# A nanobody against a DUF2922 domain

The target is a DUF2922 domain-containing protein from Thermoanaerobacteraceae, possibly just one domain of it. Its site comprises a helix, neighbouring strands and the loops at either end of that helix.

Target sequence: MAVQLQMNFKNKLGSNFRINVDNALETLTDDQVKTAMETIISKNIFDTSGGELVEAVSASLVSTTEKEFAVK

Starting nanobody: QVQLQESGGGLVQAGGSLRLSCAASGTFSIALYEGWYRQAPGKERELVAGIHVDGRINYADSVKGRFTISRDNAKNTVYLQMNSLKPEDTAVYYCAVLGIPLSSPGDVYDYWGQGTQVTVSS

Predicted complex (target, then binder):
Amino acid sequence: MAVQLQMNFKNKLGSNFRINVDNALETLTDDQVKTAMETIISKNIFDTSGGELVEAVSASLVSTTEKEFAVK
Amino acid sequence: QVQLQESGGGLVQAGGSLRLSCAASGTFSIALYEGWYRQAPGKERELVAGIHVDGRINYADSVKGRFTISRDNAKNTVYLQMNSLKPEDTAVYYCAVLGIPLSSPGDVYDYWGQGTQVTVSS
């Protein structure tokens, strides 16, 4: 089952900006994710329409499952 | 300890193609940026191409349309396909990763390969 890491930020103008990482490790720790988000901010490596990223808001691992129904 | 090793450099005539490979000896918990850089004699090292953690790709203006960066996750390898090579592409090419290792949560490091020479003759 594939999981996605979703990292939510605020940019300089106060708008939300989400960075999604596909095929993330299910074993990620709080410290690893916190370090990634702080590094993204401090290195200013993403451009947004509302300016640089300035605040880490939240992060989640998200997975999706499907159930296929027999309809034939 | 993750190590990066470039391969695929060499001598090629103008108009030719080369494919560089960057193999990593281990995995990162998160690879924030993976890139190819180059340095010609007497010049500063410059970014050629990179992949952001979300998969967004950027290229230096001088290589757009000619170079393609890609990743093979199964082989833990990043590639740089270089087409329509010009003498001004002559440089040592380095791969680099800004990454958080599995073994040191809370730390981030810049990992660099040793470089591979690309020489484009006219």

All structures and binding changes here were computed, not measured. Numbering is sequential along each chain, with no antibody scheme. Substitutions were always in the binder, and each trial was compared with the best design so far, the parent.

## The loops along the target helix

Trial 1 combined S29N, L32Y and V108S. Binder S29 had touched target Q32, L32 had rested on target A36, T39 and I40, and V108 on T39. This form was predicted to grip far less tightly. No reliable pose emerged. Tyrosine may have crowded the helix, or serine given up a useful nonpolar contact.

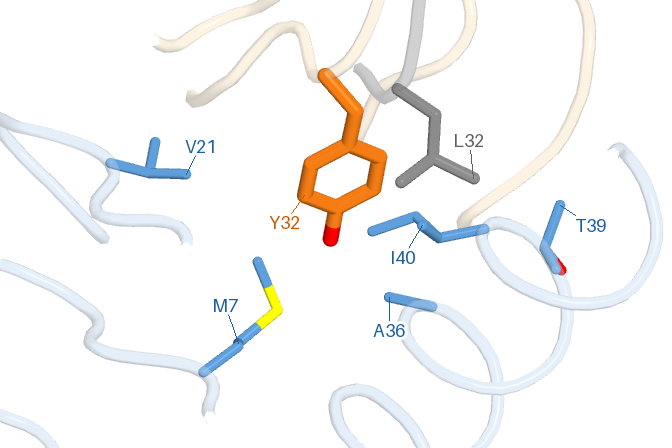
L32Y beside target A36, T39 and I40, with the old side chain gray, the new one orange and target residues blue. Throughout, dashed lines are the polar contacts of just the one model drawn; only those that persist from model to model count as bonds in the text.

Trial 2 made F28L, L98I and P105W, where the old residues had grazed target L25, contacted K43 and contacted Q32, respectively. The predicted verdict was severe impairment. Without a dependable pose, the bulky tryptophan was only one suspect.

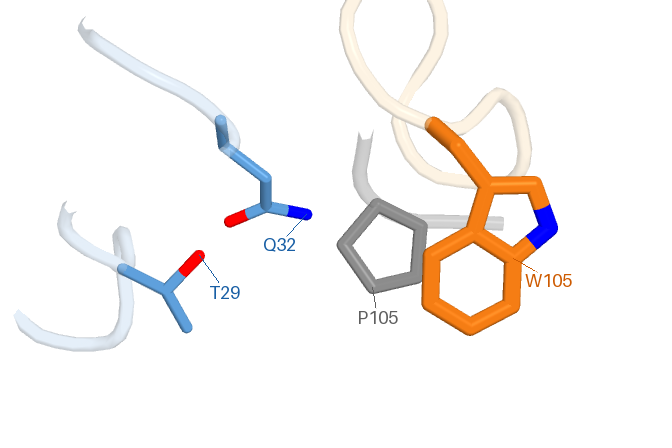
P105W with target T29 and Q32.

Trial 3 tested G106I alone, replacing a glycine with a backbone hydrogen bond to target T35. The predicted change in binding was a large decrease. The complex could not be modelled confidently, perhaps because a branched side chain did not fit so near the helix.

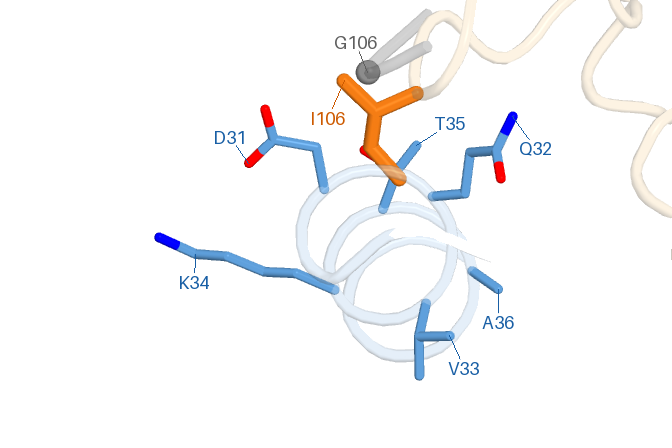
G106I laid onto the parent's pose, with target D31, Q32 and T35.

Trial 4 brought S29V, I30L and Y109D. Binder S29 had met target Q32, I30 had met L28 and A36, and Y109 had no lasting contact. This variant was predicted to hold less tightly. V29 reached target L25 and L28, L30 reached L5 and L28, and D109 stayed clear. Binder I100 lost target T35, though the cause of the decline was uncertain.

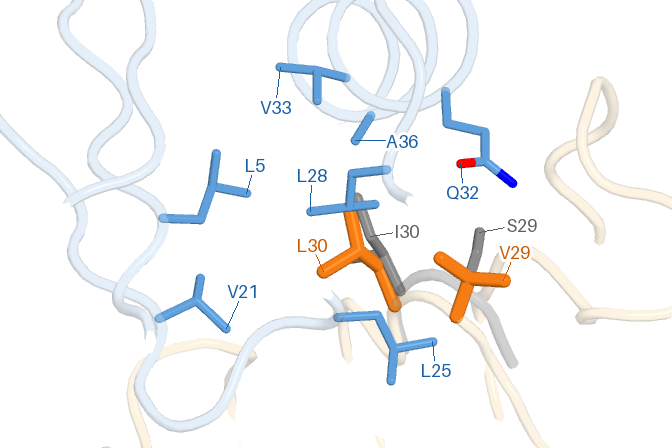
I30L and S29V with target L5, L25, L28 and A36.

Trial 5 isolated I30L, at the position touching target L28 and A36. The predicted verdict was improvement, and it became the parent. Leucine kept L28 and traded A36 for L5, while binder L32 lost target I40. Branching farther from the backbone probably suited this hydrophobic patch, which implicated the other substitutions, or their combination with it, in trial 4.

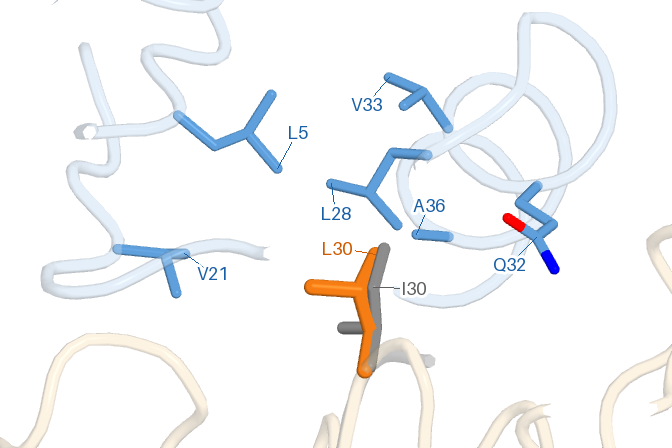
I30L with target L5, L28 and A36.

## The strand face and the helix edge

Trial 6 combined H52K, V53I and G106S. Binder H52 had lain against target I45 and F46, hydrogen bonding to the I45 backbone. V53 had touched target V21 and F46, and G106 had bonded to T35. Predicted binding increased, and all three were carried forward.

K52 preserved the histidine's contacts, I53 added target M7, and S106 added D31 while keeping the T35 bond. Binder L30 lost target L5, and I100 lost T35 and A36. Isoleucine may have filled the hydrophobic surface better, and serine was apparently small enough for position 106, but none could be credited individually.

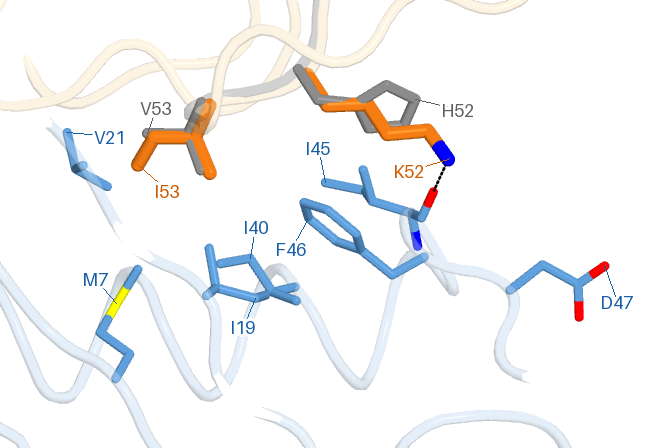
V53I and H52K with target M7, V21, I45 and F46.

## The rim around target L25, Q32 and I45

Trial 7 made S29V, L102E and S103D. Binder S29 had skimmed target L25, L28 and Q32, L102 had skimmed L25, and S103 had no stable contact. This form was predicted to grip about as tightly, so the parent stayed. V29 settled on L25 and L28, while binder S104 lost its hydrogen bond to the Q32 backbone. Neither acid engaged the target, so both probably faced solvent.

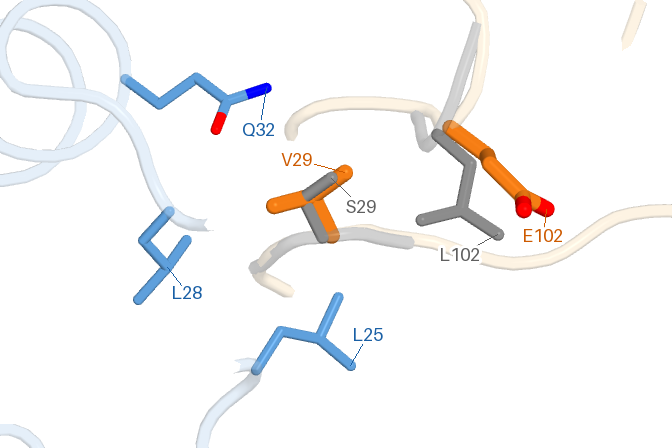
S29V and L102E with target L25, L28 and Q32.

Trial 8 joined S29V to Y33F and P105G. Beside S29's faint contacts, binder Y33 had brushed target I45, and P105 had brushed T29 and Q32. The predicted verdict was no real change. V29 made no steady contact, and F33 leaned on I45. At target Q32, G105 gained a backbone hydrogen bond and S106 a contact as the S104 bond disappeared, possibly an even trade.

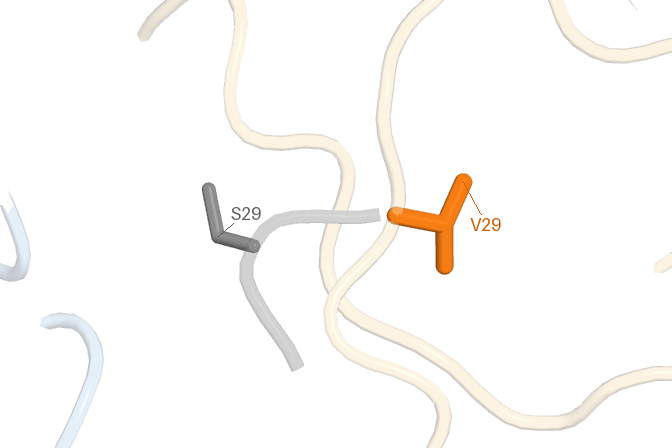
S29V, with the parent laid onto the new pose and no target residue close enough to draw.

Trial 9 kept S29V and P105G, at those lightly touching positions, and added R56S, whose arginine had rested on target F17. Predicted binding hardly moved. V29 again stayed clear, S56 only grazed target F46, and the same exchange occurred at Q32. The F17 contact therefore seemed dispensable.

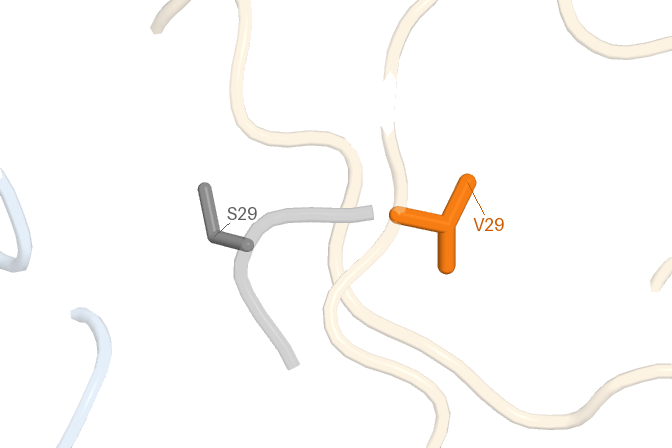
S29V with the parent superimposed on the new pose, and no target residue in drawing range.

Trial 10 tried P105G alone, removing the proline that brushed target T29 and Q32. The glycine form was predicted to hold about as tightly. The exchange at Q32 recurred, suggesting that this substitution was enough to rearrange the loop's contacts without net benefit.

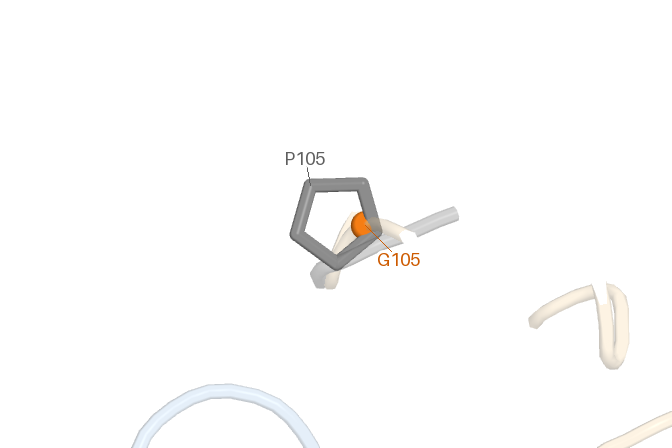
P105G, with no target residue near enough to draw.

Trial 11 isolated Y33F, at the edge of target I45. The predicted verdict was essentially no change. Phenylalanine also just brushed I45, and binder P105 gained a backbone hydrogen bond with target Q32. The tyrosine hydroxyl apparently contributed little.

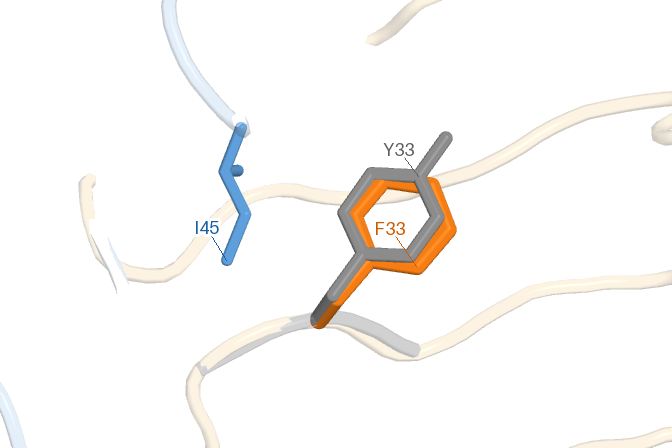
Y33F beside target I45.

Trial 12 made S104G, replacing the serine bonded to the target's Q32 backbone. Predicted binding stayed level. Glycine had no lasting contact, but binder L30, I100 and S106 picked up target L5, A36 and Q32, respectively, perhaps compensating.

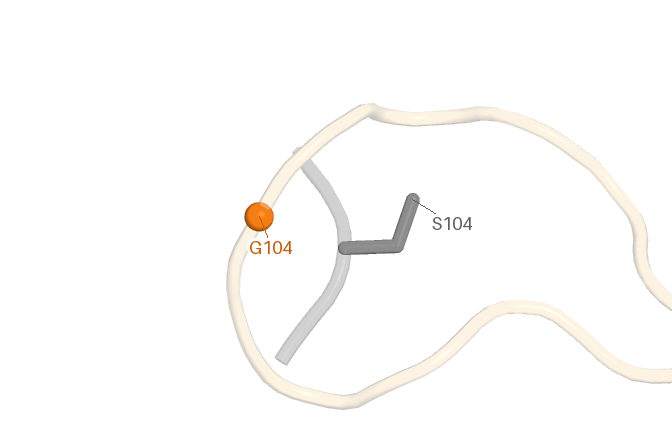
S104G, with no target residue within drawing distance.

Trial 13 tested Y33L, removing the ring that grazed target I45. This form was predicted to grip much as the parent did. Leucine lost that contact, while binder P105 and S106 engaged target Q32. An aromatic residue seemed unnecessary here.

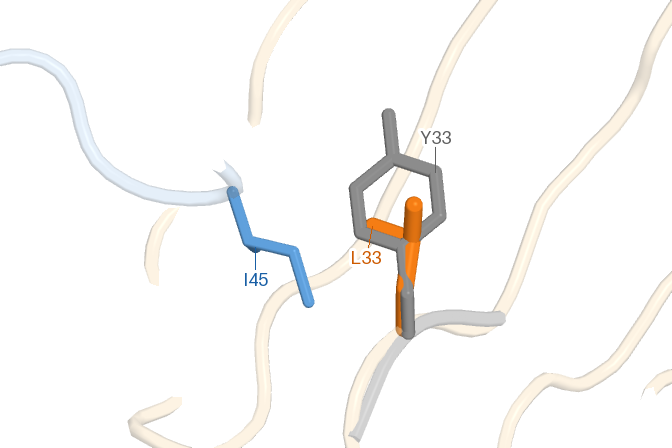
Y33L beside target I45.

## CDR2 and its surroundings

Trial 14 introduced I53W, where isoleucine had nestled against target M7, V21 and F46. The predicted verdict was major impairment. No credible pose remained, probably because a space that accepted valine and isoleucine could not take an indole ring.

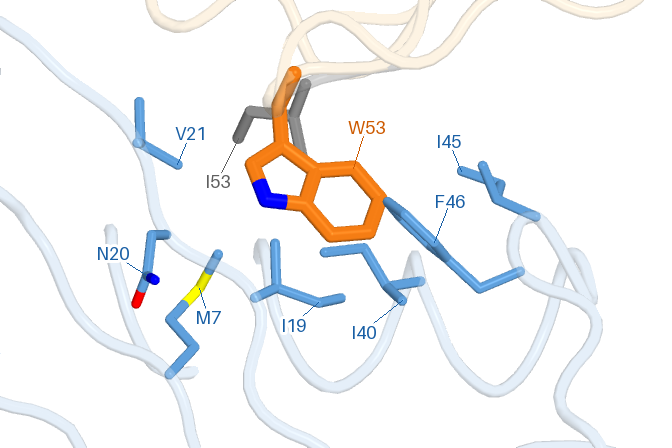
I53W laid onto the parent's pose, with target M7, V21 and F46.

Trial 15 combined I57L, S103D and P105G. Binder I57 and S103 had no steady contacts, and P105 had skimmed target T29 and Q32. Predicted binding was about unchanged. L57 and D103 remained off the target, likely explaining their tolerance, and the familiar exchange at Q32 returned.

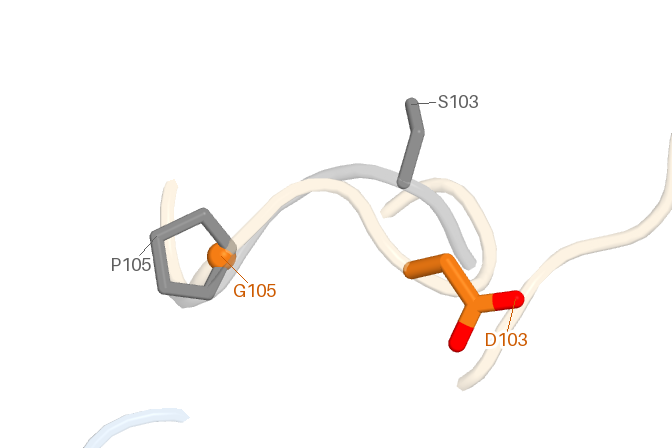
P105G and S103D, with no target residue close enough to show.

Trial 16 made S29G, R56Y and L98F. Binder S29 had grazed target L25, L28 and Q32, R56 had contacted F17, and L98 had grazed T39, K43 and I45. This variant was predicted to grip far less tightly.

G29 brushed L25 and L28, Y56 lost contact, and F98 pressed on T39 and K43. Binder I100 regained target T35 and A36, and P105 replaced S104 in bonding to Q32, but I53 lost target M7 and D54 lost I19. The new rings may have shifted CDR2 away from the strands.

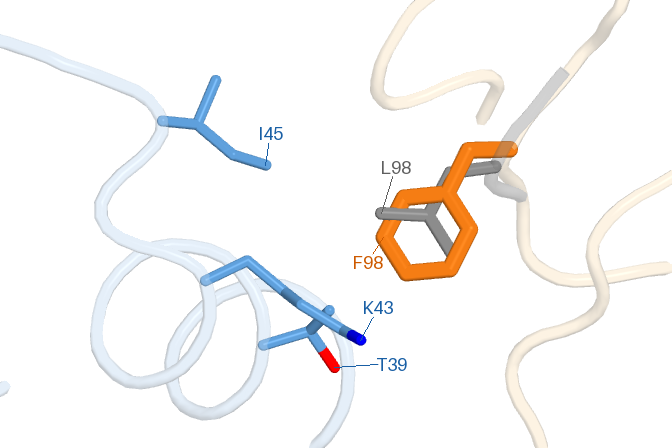
L98F with target T39, K43 and I45.

## CDR3 and the start of the helix

Trial 17 tried L102Y, whose leucine had only glanced off target L25. The predicted verdict was little or no change. Tyrosine made fuller contact with L25, but this spot was probably too exposed to reward it.

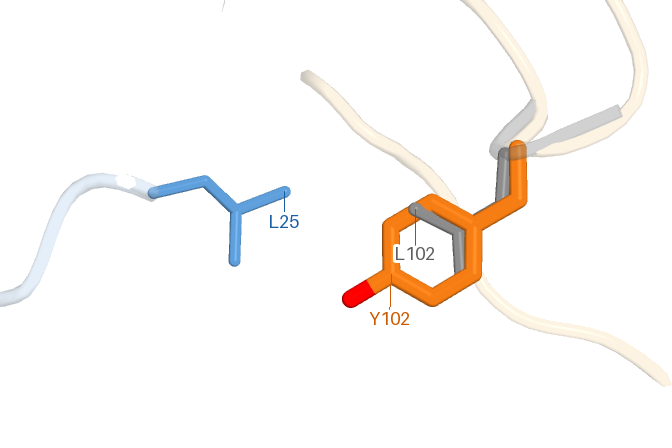
L102Y beside target L25.

Trial 18 combined S29L, I100V and S106Y. Binder S29 had skimmed target L25, L28 and Q32, I100 had rested on Q32, and S106 had touched D31 and bonded to T35. Predicted binding decreased. L29 firmed up the serine's contacts, but V100 and Y106 both disengaged. Binder I53 lost target M7, and the Q32 bond passed from S104 to P105. Losing hold of the helix plausibly outweighed the gain.

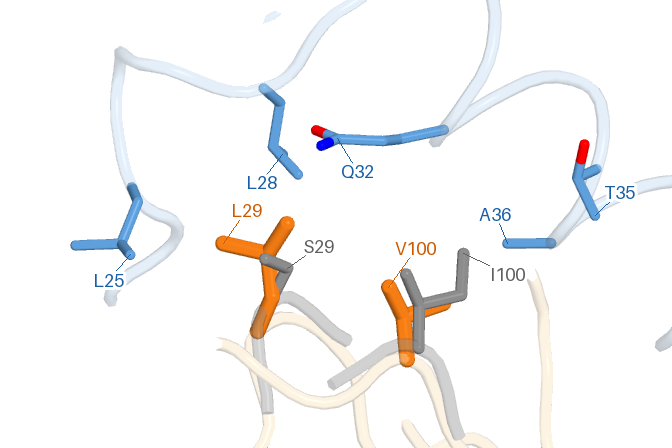
S29L and I100V with target L25, L28, Q32 and T35.

Trial 19 made Y33P, K52H and S106D. Binder Y33 had brushed target I45, K52 had held I45 and F46, and S106 had engaged D31 and T35. This form was predicted to bind far less tightly. It gave no trustworthy pose. Histidine had served at position 52 before, so likelier causes were proline distorting the backbone or aspartate repelling target D31.

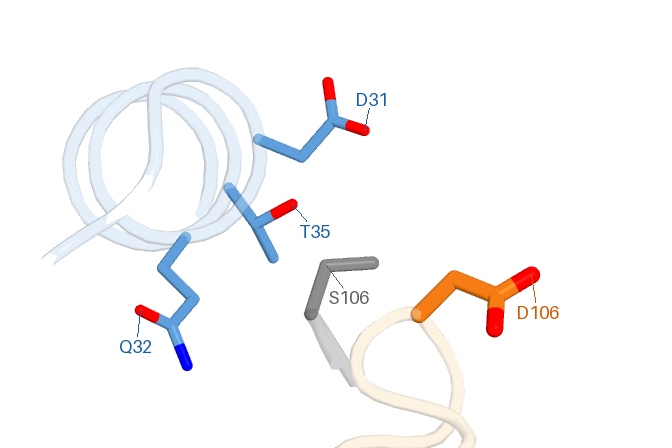
S106D laid onto the parent's pose, with target D31, Q32 and T35.

## What the target wants

The best design came from trial 6 and carried I30L, H52K, V53I and G106S. It was predicted to bind far better than the start, with a confidently modelled interface.

Final sequence: QVQLQESGGGLVQAGGSLRLSCAASGTFSLALYEGWYRQAPGKERELVAGIKIDGRINYADSVKGRFTISRDNAKNTVYLQMNSLKPEDTAVYYCAVLGIPLSSPSDVYDYWGQGTQVTVSS

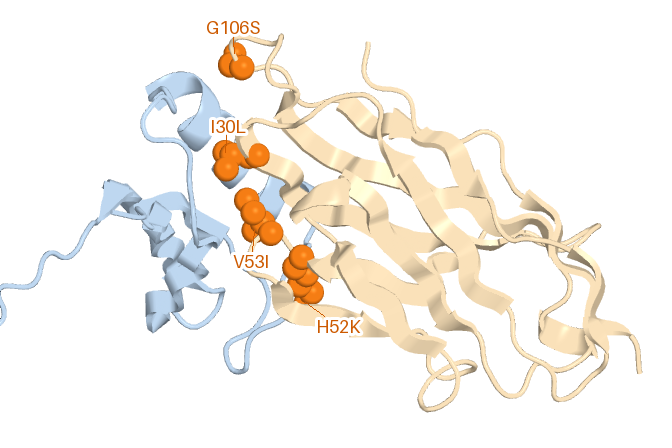
The final complex, with the target pale blue, the binder pale orange and side chains differing from the start as orange spheres.

The predictions favored medium-sized aliphatic residues on the hydrophobic patches: leucine at binder position 30 against target L28, and isoleucine at 53 against M7, V21 and F46. Binder K52 supplied a hydrogen bond to the target's I45 backbone, as histidine also could, and D54 lay against I19 and F46. Along the helix, the favored design kept binder L32 on target A36 and T39, I100 on Q32 and V108 on T39, though these were never varied alone. Position 106 appeared to need a small residue that preserved the backbone bond to target T35.

The clearest things to avoid were tryptophan at 53 and isoleucine at 106. Tyrosine or aspartate at 106, proline at 33 and aromatic residues at 32, 56, 98 or 105 were suspect only as parts of combinations. Binder positions 29, 33, 56, 57 and 102 to 105 tolerated some substitutions, but extra contacts there brought no predicted gain.